# Reading a minibinder's interface with a bacterial glycosyltransferase

The starting design is an 81-residue minibinder that lies against a bacterial family 2 glycosyltransferase through its first strand, first helix and two later strands.

Target sequence: MVALIPARNEGPRVGAVVRAALAHAERVVVVVNGCADDTAERAQDAGAEVISSEPGYARALARGYAHLRGQALVQLDADGQHPAAAIPALAAALDHADLVIGSRLLGDPGYAIPPLRRLGMTTLSAWLTALTGLKVRDTTSGLMALSPKAVSFFATDFPAEVADTNVLARAWRAGLVIAELPVPMSARDGGVELHRGLGGVTHGLRVLRLTWAEARGTPPAVKFY

Starting design: MSDRRRVLRLILPADEADLPTLANFVELIFGERFRGRSSSSDDRLEFEFENDDLTVYLYGERSRSSKGFELVVFDVYVERR

Modelled complex:
Amino acid sequence: MVALIPARNEGPRVGAVVRAALAHAERVVVVVNGCADDTAERAQDAGAEVISSEPGYARALARGYAHLRGQALVQLDADGQHPAAAIPALAAALDHADLVIGSRLLGDPGYAIPPLRRLGMTTLSAWLTALTGLKVRDTTSGLMALSPKAVSFFATDFPAEVADTNVLARAWRAGLVIAELPVPMSARDGGVELHRGLGGVTHGLRVLRLTWAEARGTPPAVKFY
Amino acid sequence: MSDRRRVLRLILPADEADLPTLANFVELIFGERFRGRSSSSDDRLEFEFENDDLTVYLYGERSRSSKGFELVVFDVYVERR
Repeated sequence: MVALIPARNEGPRVGAVVRAALAHAERVVVVVNGCADDTAERAQDAGAEVISSEPGYARALARGYAHLRGQALVQLDADGQHPAAAIPALAAALDHADLVIGSRLLGDPGYAIPPLRRLGMTTLSAWLTALTGLKVRDTTSGLMALSPKAVSFFATDFPAEVADTNVLARAWRAGLVIAELPVPMSARDGGVELHRGLGGVTHGLRVLRLTWAEARGTPPAVKFY
Repeated sequence: MSDRRRVLRLILPADEADLPTLANFVELIFGERFRGRSSSSDDRLEFEFENDDLTVYLYGERSRSSKGFELVVFDVYVERR
């Protein structure tokens, strides 16, 4: 199993995340995407294979999928919130799905989410359901397992600037099997919340628009399966 | 049965596939309260959750991964009452 970790300015945390992932994965690939700190060095010192991408979470994921084309992977964030111990269960679930979401909301119902963030997540989930019929609760999770088929699809067909609920709509249109698996949560470890305030509202509206566009879009010109 | 629509695949450890745990998941997924019941035969697990508006069906099959994990794979269906 390969772990894929997009990272930006996570120098204080990435080494521990890589070491924890290596306890459950044979390889760890870290994609540094516009770091101003020592993230790449610390990831490499912890035993990761380090590659780089243009700045942006979606571009880091796209670079990782292209690098790992045809291989199954588990992706997780570099901020230490995702339990690496979930990797084996997520990997095992790929026998039955192409995209397995590690669901924080199902795994810890008491997980403390700020009320505005919770409203945004509920809205995105309801929007996805209205557009596709899917009842995915944790539509914004960065903890997922991807089958070789899903990785190969995303290696050539992935959103350029925003990778959120819109990715699930794209996967749905491509006929990928989507599942949720409950995951116990770790305490947040001091990371910066990138989508707070007006920036968070603007991001949420952009995700709503992009998810709608994905659900209505024409199938990719290149067939996958 | 013909009006049932599959809305999710839910995968969880086999030791968590019980009525109280699944009731909690269904209530979180649908945002509503339900009354639940269970039945099982062989390696199949069936759960039904009902309120005034919806019936939710979970059809689960046990699966042992090559890495020793015991999972239950539920297909989740919904039907409007």

The binder's first strand makes backbone hydrogen bonds with the target's Lys135 and Glu180. Its first helix rests on the target loop around Leu106, while its fourth and fifth strands cover the target from Pro88 to His96. All structures and binding outcomes here are computed, not measured.

Each mutant is compared with the parent, the best design so far. Changed residues belong to the binder, and the partners they touch belong to the target.

## Arg9→Tyr, Ser63→Arg and Phe69→Leu

Arg9 hydrogen-bonds to the backbone of the target's His96, Ser63 also bonds to His96, and Phe69 covers Pro88, Ala89 and Ala92. How does replacing all three play out?

The calculation strongly disfavors this mutant and cannot place it reliably. The damage could come from lost hydrogen bonds, reduced nonpolar cover or both.

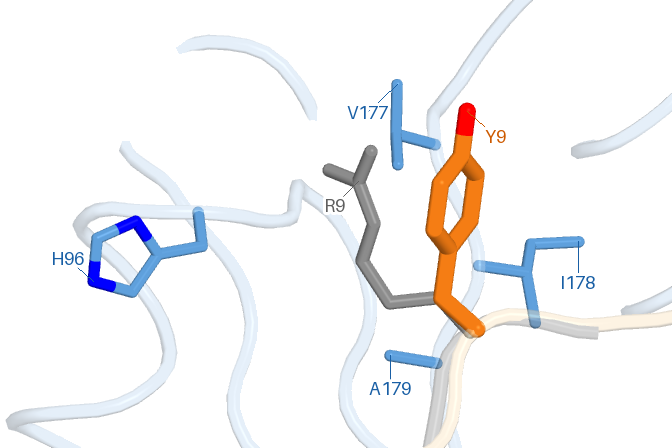
Arg9→Tyr near His96, Val177 and Ala179, with the old side chain gray, the new one orange and target residues blue. Each close-up shows one of several predicted models, with close polar atoms joined by dashes; some don't hold up in repeat predictions, and the text doesn't count them.

## Arg9→Tyr and Phe25→Leu

Besides reaching His96, Arg9 lies against the target's Val177 and Ala179. Phe25, in the first helix, touches Leu106 and Pro182. What do tyrosine and leucine do here?

They are predicted to impair binding. Leu25 keeps both partners and Tyr9 keeps its strand contacts, but the bond to His96 disappears, making that loss the likelier cause.

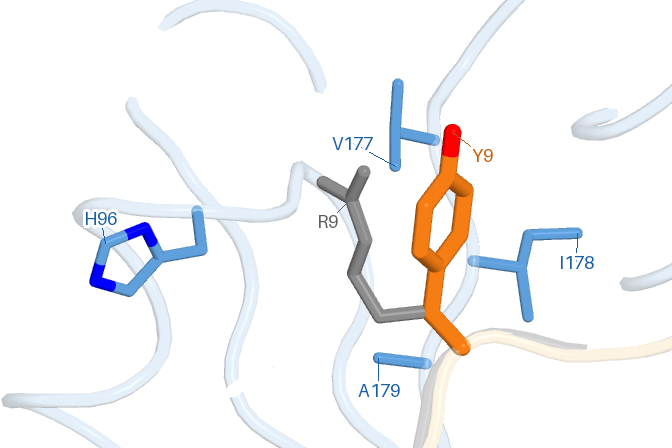
Arg9→Tyr beside the target's His96, Val177 and Ala179.

## Arg5→Leu, Val7→Asn and Arg9→Ile

Along the first strand, Arg5 grazes the target's Gly133, Val7 pairs with Lys135, and Arg9 reaches His96. How does the complex respond to these changes?

The mutant is predicted to destabilize it severely, and no dependable arrangement emerges. Isoleucine has no side-chain hydrogen-bond donor, and asparagine favors strands less than valine, so either may contribute.

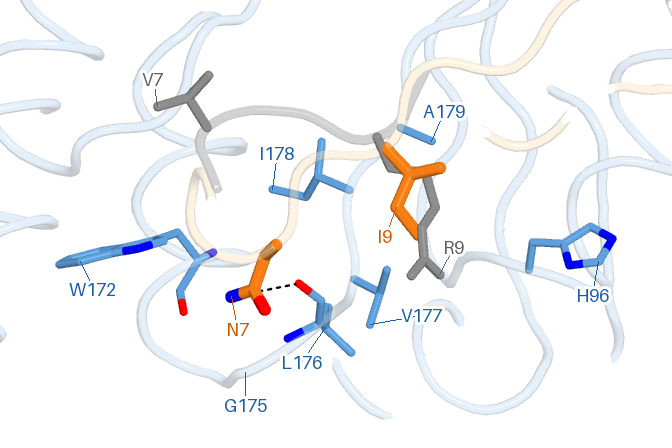
Arg9→Ile and Val7→Asn, with target residues including His96, Val177 and Ala179.

## Phe25→Asp, Leu28→Glu and Ser63→Val

Phe25 and Leu28 both lean on the target's Leu106, with Leu28 also touching Pro109 and bonding to Arg137 through the backbone. Ser63 bonds to His96. What follows from two acids and a valine?

Predicted binding is essentially unchanged, and the parent stays. Glu28 gains salt bridges to Arg118 and Arg137, while Asp25 loses Pro182 and Val63 touches His96 without a hydrogen bond. Gains and losses may cancel.

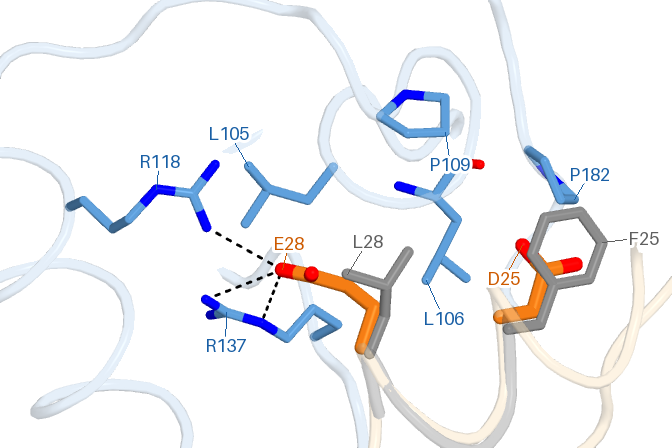
Leu28→Glu and Phe25→Asp near the target's Leu106, Arg118, Arg137 and Pro182.

## Arg9→Lys and Leu12→Ser

Arg9 bonds to the target's His96 backbone, and Leu12, further along the strand, brushes Pro182. What happens with lysine and serine?

The calculation disfavors the pair. Lys9 keeps the strand contacts and meets Tyr225 but misses His96, while Ser12 has no lasting partner. Positive charge alone apparently does not reproduce arginine's bond, though the serine may share the blame.

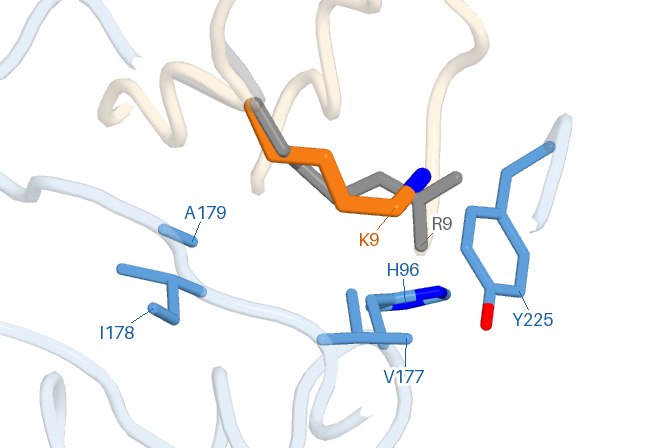
Arg9→Lys among the target's His96, Val177, Ala179 and Tyr225.

## Val7→Glu and Ser65→Lys

Val7 lies along the target's Lys135, and Ser65, in the fourth strand, sits against Ala92. How do charged replacements fare?

They are predicted to impair binding badly, leaving the binder's position uncertain. Glutamate could in principle pair with Lys135, but it may weaken the strand, and a long lysine may fit poorly at Ala92.

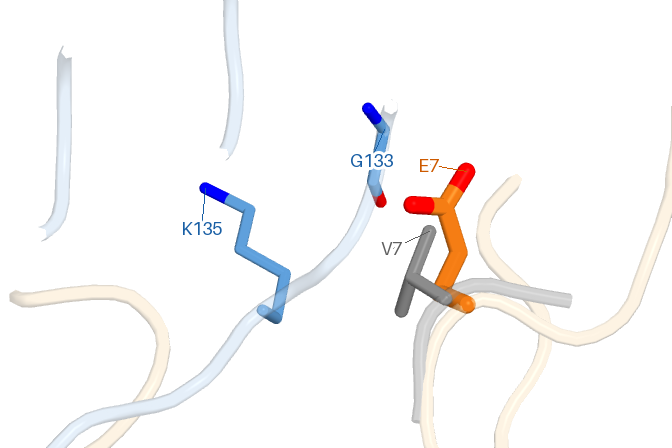
Val7→Glu beside the target's Gly133 and Lys135.

## Leu10→Asn and Phe69→Tyr

Leu10, in the first strand, touches the target's Pro182, and Phe69, in the fifth, covers Pro88, Ala89 and Ala92. What does added polarity do?

A large destabilization is predicted, with no trustworthy placement. Both changes bring polar groups to nonpolar contacts, where shedding water may cost more than it returns.

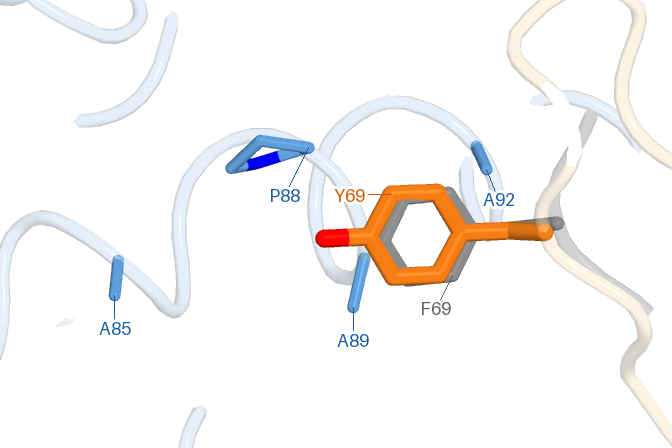
Phe69→Tyr near the target's Pro88, Ala89 and Ala92.

## Phe25→Leu, Ile29→Glu and Phe30→Leu

In the first helix, Phe25 meets the target's Leu106 and Pro182, Ile29 meets Leu106 and Lys135, and Phe30 meets Lys135. Where does this combination land?

It is heavily disfavored by the calculation, which finds no convincing complex. Charging Ile29 while shrinking two neighbors may disrupt the helix's nonpolar face.

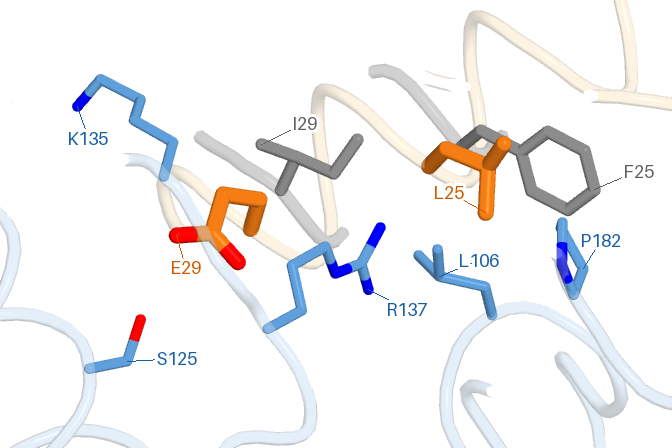
Ile29→Glu and Phe25→Leu near the target's Leu106, Lys135 and Pro182.

## Arg5→Gln and Leu71→Gln

Arg5 only skims the target's Gly133, while Leu71, in the fifth strand, rests on Ala92. What is the effect of two glutamines?

Predicted binding falls sharply, and the model settles on no reliable fit. Leu71→Gln is the likelier culprit, since alanine's methyl group offers an amide nothing to bond with.

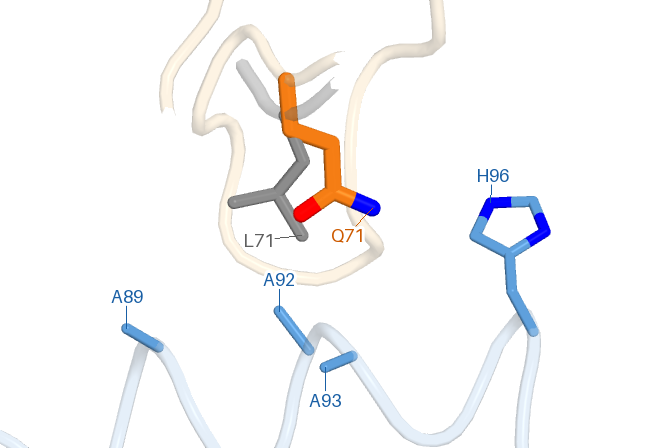
Leu71→Gln near the target's Ala89, Ala92, Ala93 and His96.

## Leu10→Ala, Ser63→Pro and Phe69→Gln

Leu10 contacts the target's Pro182, Ser63 bonds to His96, and Phe69 covers the helix around Ala89. How is this trio judged?

The calculation disfavors it by a wide margin and leaves the docking unresolved. Proline may distort the fourth strand, while the other changes remove nonpolar surface.

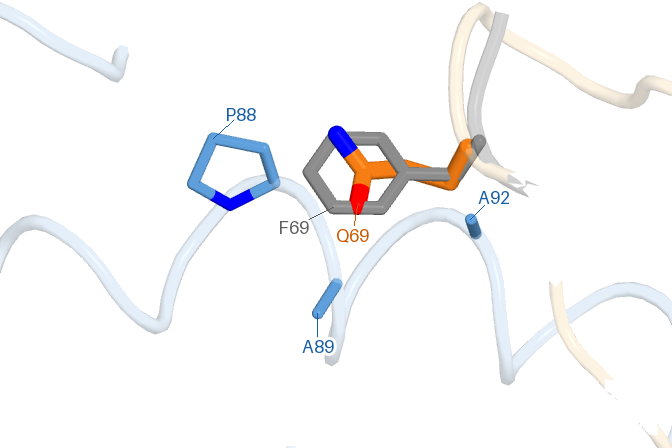
Phe69→Gln beside the target's Pro88, Ala89 and Ala92.

## Phe25→Leu, Leu28→Tyr and Phe69→His

Phe25 and Leu28 share the target's Leu106, and Phe69 spans Pro88, Ala89 and Ala92. What comes of redistributing the rings?

The mutant is predicted to destabilize the complex. Leu25 keeps its partners. Tyr28 spreads onto Leu105 and Arg137 but loses the backbone hydrogen bond, and His69 lets go of Ala89. These losses plausibly outweigh the added contact.

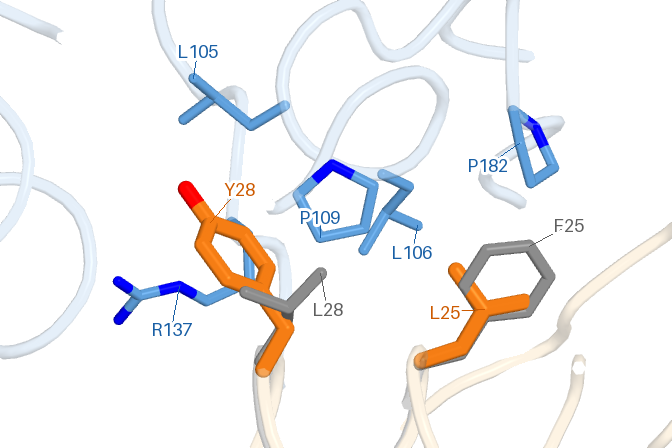
Leu28→Tyr and Phe25→Leu near the target's Leu105, Leu106, Arg137 and Pro182.

## Asn24→Arg and Leu28→Glu

Asn24, in the first helix, grazes the target's Pro109, while Leu28 touches Leu106 and Pro109 and bonds to Arg137 through the backbone. What do opposite charges bring?

They are predicted to improve binding, and this mutant becomes the parent. Glu28 retains Leu106 and the backbone bond while forming salt bridges with Arg118 and Arg137. Arg24 has no persistent partner here, so the bridges are the likely reason, although neither change is tested alone.

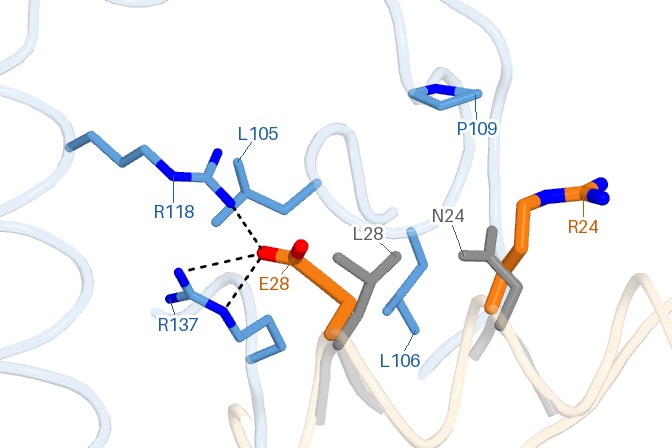
Leu28→Glu and Asn24→Arg near the target's Leu106, Pro109, Arg118 and Arg137.

## Leu8→Ile, Leu12→Tyr and Phe25→Asp

In the first strand, Leu8 touches the target's Val136 and Leu12 brushes Pro182. Phe25 meets Leu106 and Pro182. How does this set compare with the parent?

The calculation favors it, and all three changes carry forward. Ile8 lies against Lys135 and Ile178, Tyr12 settles onto Pro182, and Asp25 keeps Leu106 while bonding to the Gly107 backbone. Tyr12 may take over the proline that Phe25 releases, but the credit cannot be divided.

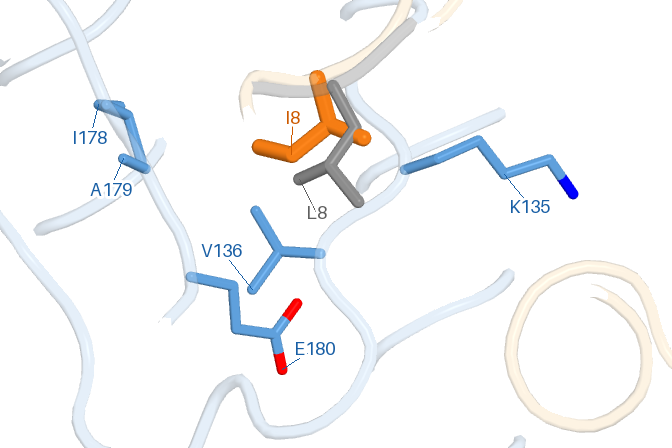
Leu8→Ile among the target's Lys135, Val136 and Ile178.

## Ser2→Gly, Arg6→Tyr and Pro13→Leu

Ser2, in a loop, and Pro13, in the first strand, have no steady target partners, and Arg6 just reaches Tyr225. Do these peripheral positions matter?

The mutant is predicted to stabilize the complex and becomes the parent. Gly2 stays free, Tyr6 lightly brushes Gly133, Leu134 and Ile178, and Leu13 grazes Ala89. Such faint contacts do not explain the gain.

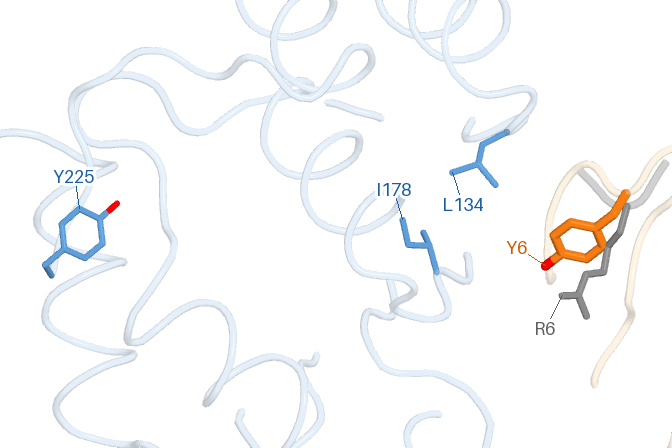
Arg6→Tyr near the target's Leu134, Ile178 and Tyr225.

## Val7→Lys, Phe30→Glu and Phe69→Thr

Val7 and Phe30 both lie against the target's Lys135, and Phe69 covers Pro88, Ala89 and Ala92. What results from three polar replacements?

They are predicted to impair binding greatly, so the parent stays. Lys7 keeps its contacts and Glu30 forms a salt bridge with Lys135, but Thr69 retains only Ala92, and the binder's Arg24 loses a bond that it makes to Gly107 in the parent. The bridge probably cannot repay the lost nonpolar cover, especially with another positive charge nearby.

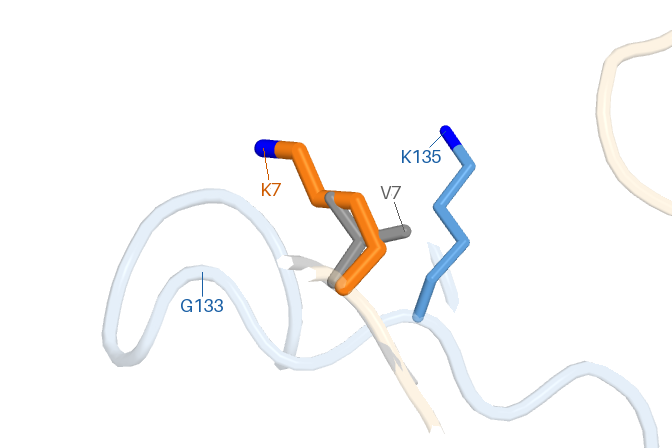
Val7→Lys beside the target's Gly133 and Lys135.

## What this target wants from a binder

The best design carries Ser2→Gly, Arg6→Tyr, Leu8→Ile, Leu12→Tyr, Pro13→Leu, Asn24→Arg, Phe25→Asp and Leu28→Glu. The calculation strongly favors it over the start and places it confidently.

Final design: MGDRRYVIRLIYLADEADLPTLARDVEEIFGERFRGRSSSSDDRLEFEFENDDLTVYLYGERSRSSKGFELVVFDVYVERR

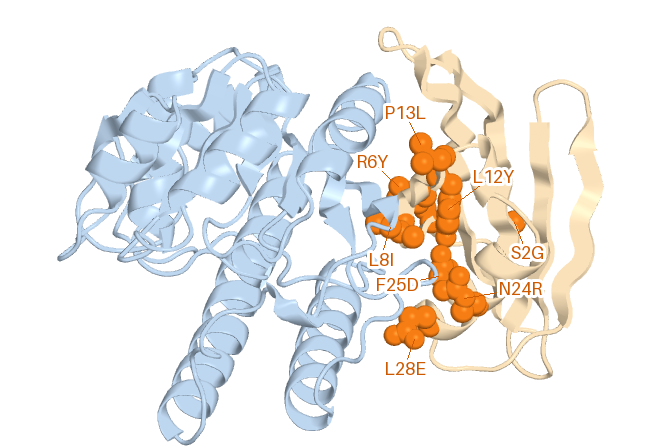
The final complex, with the target pale blue, the binder pale orange and side chains that differ from the start as orange spheres.

The predictions favor a first strand that pairs with the target's Lys135 and Glu180. It carries nonpolar Val7, Ile8 and Ile11, an arginine at position 9 to reach the His96 backbone, and Tyr12 over Pro182.

On the binder's first helix, they favor Glu28 facing the target's Arg118 and Arg137, with Arg24 and Asp25 bonding to the Gly107 backbone. Ile29 and Phe30 supply nonpolar contact at Lys135. On the later strands, they favor Phe69 and Leu71 against the target helix at Ala92, with small serines at 63 and 65.

Because changes always come in groups, these preferences are inferences. The predictions argue against replacing the binder's Arg9 or Phe69, putting proline at 63, or making positions 7, 10, 29, 30 and 71 polar.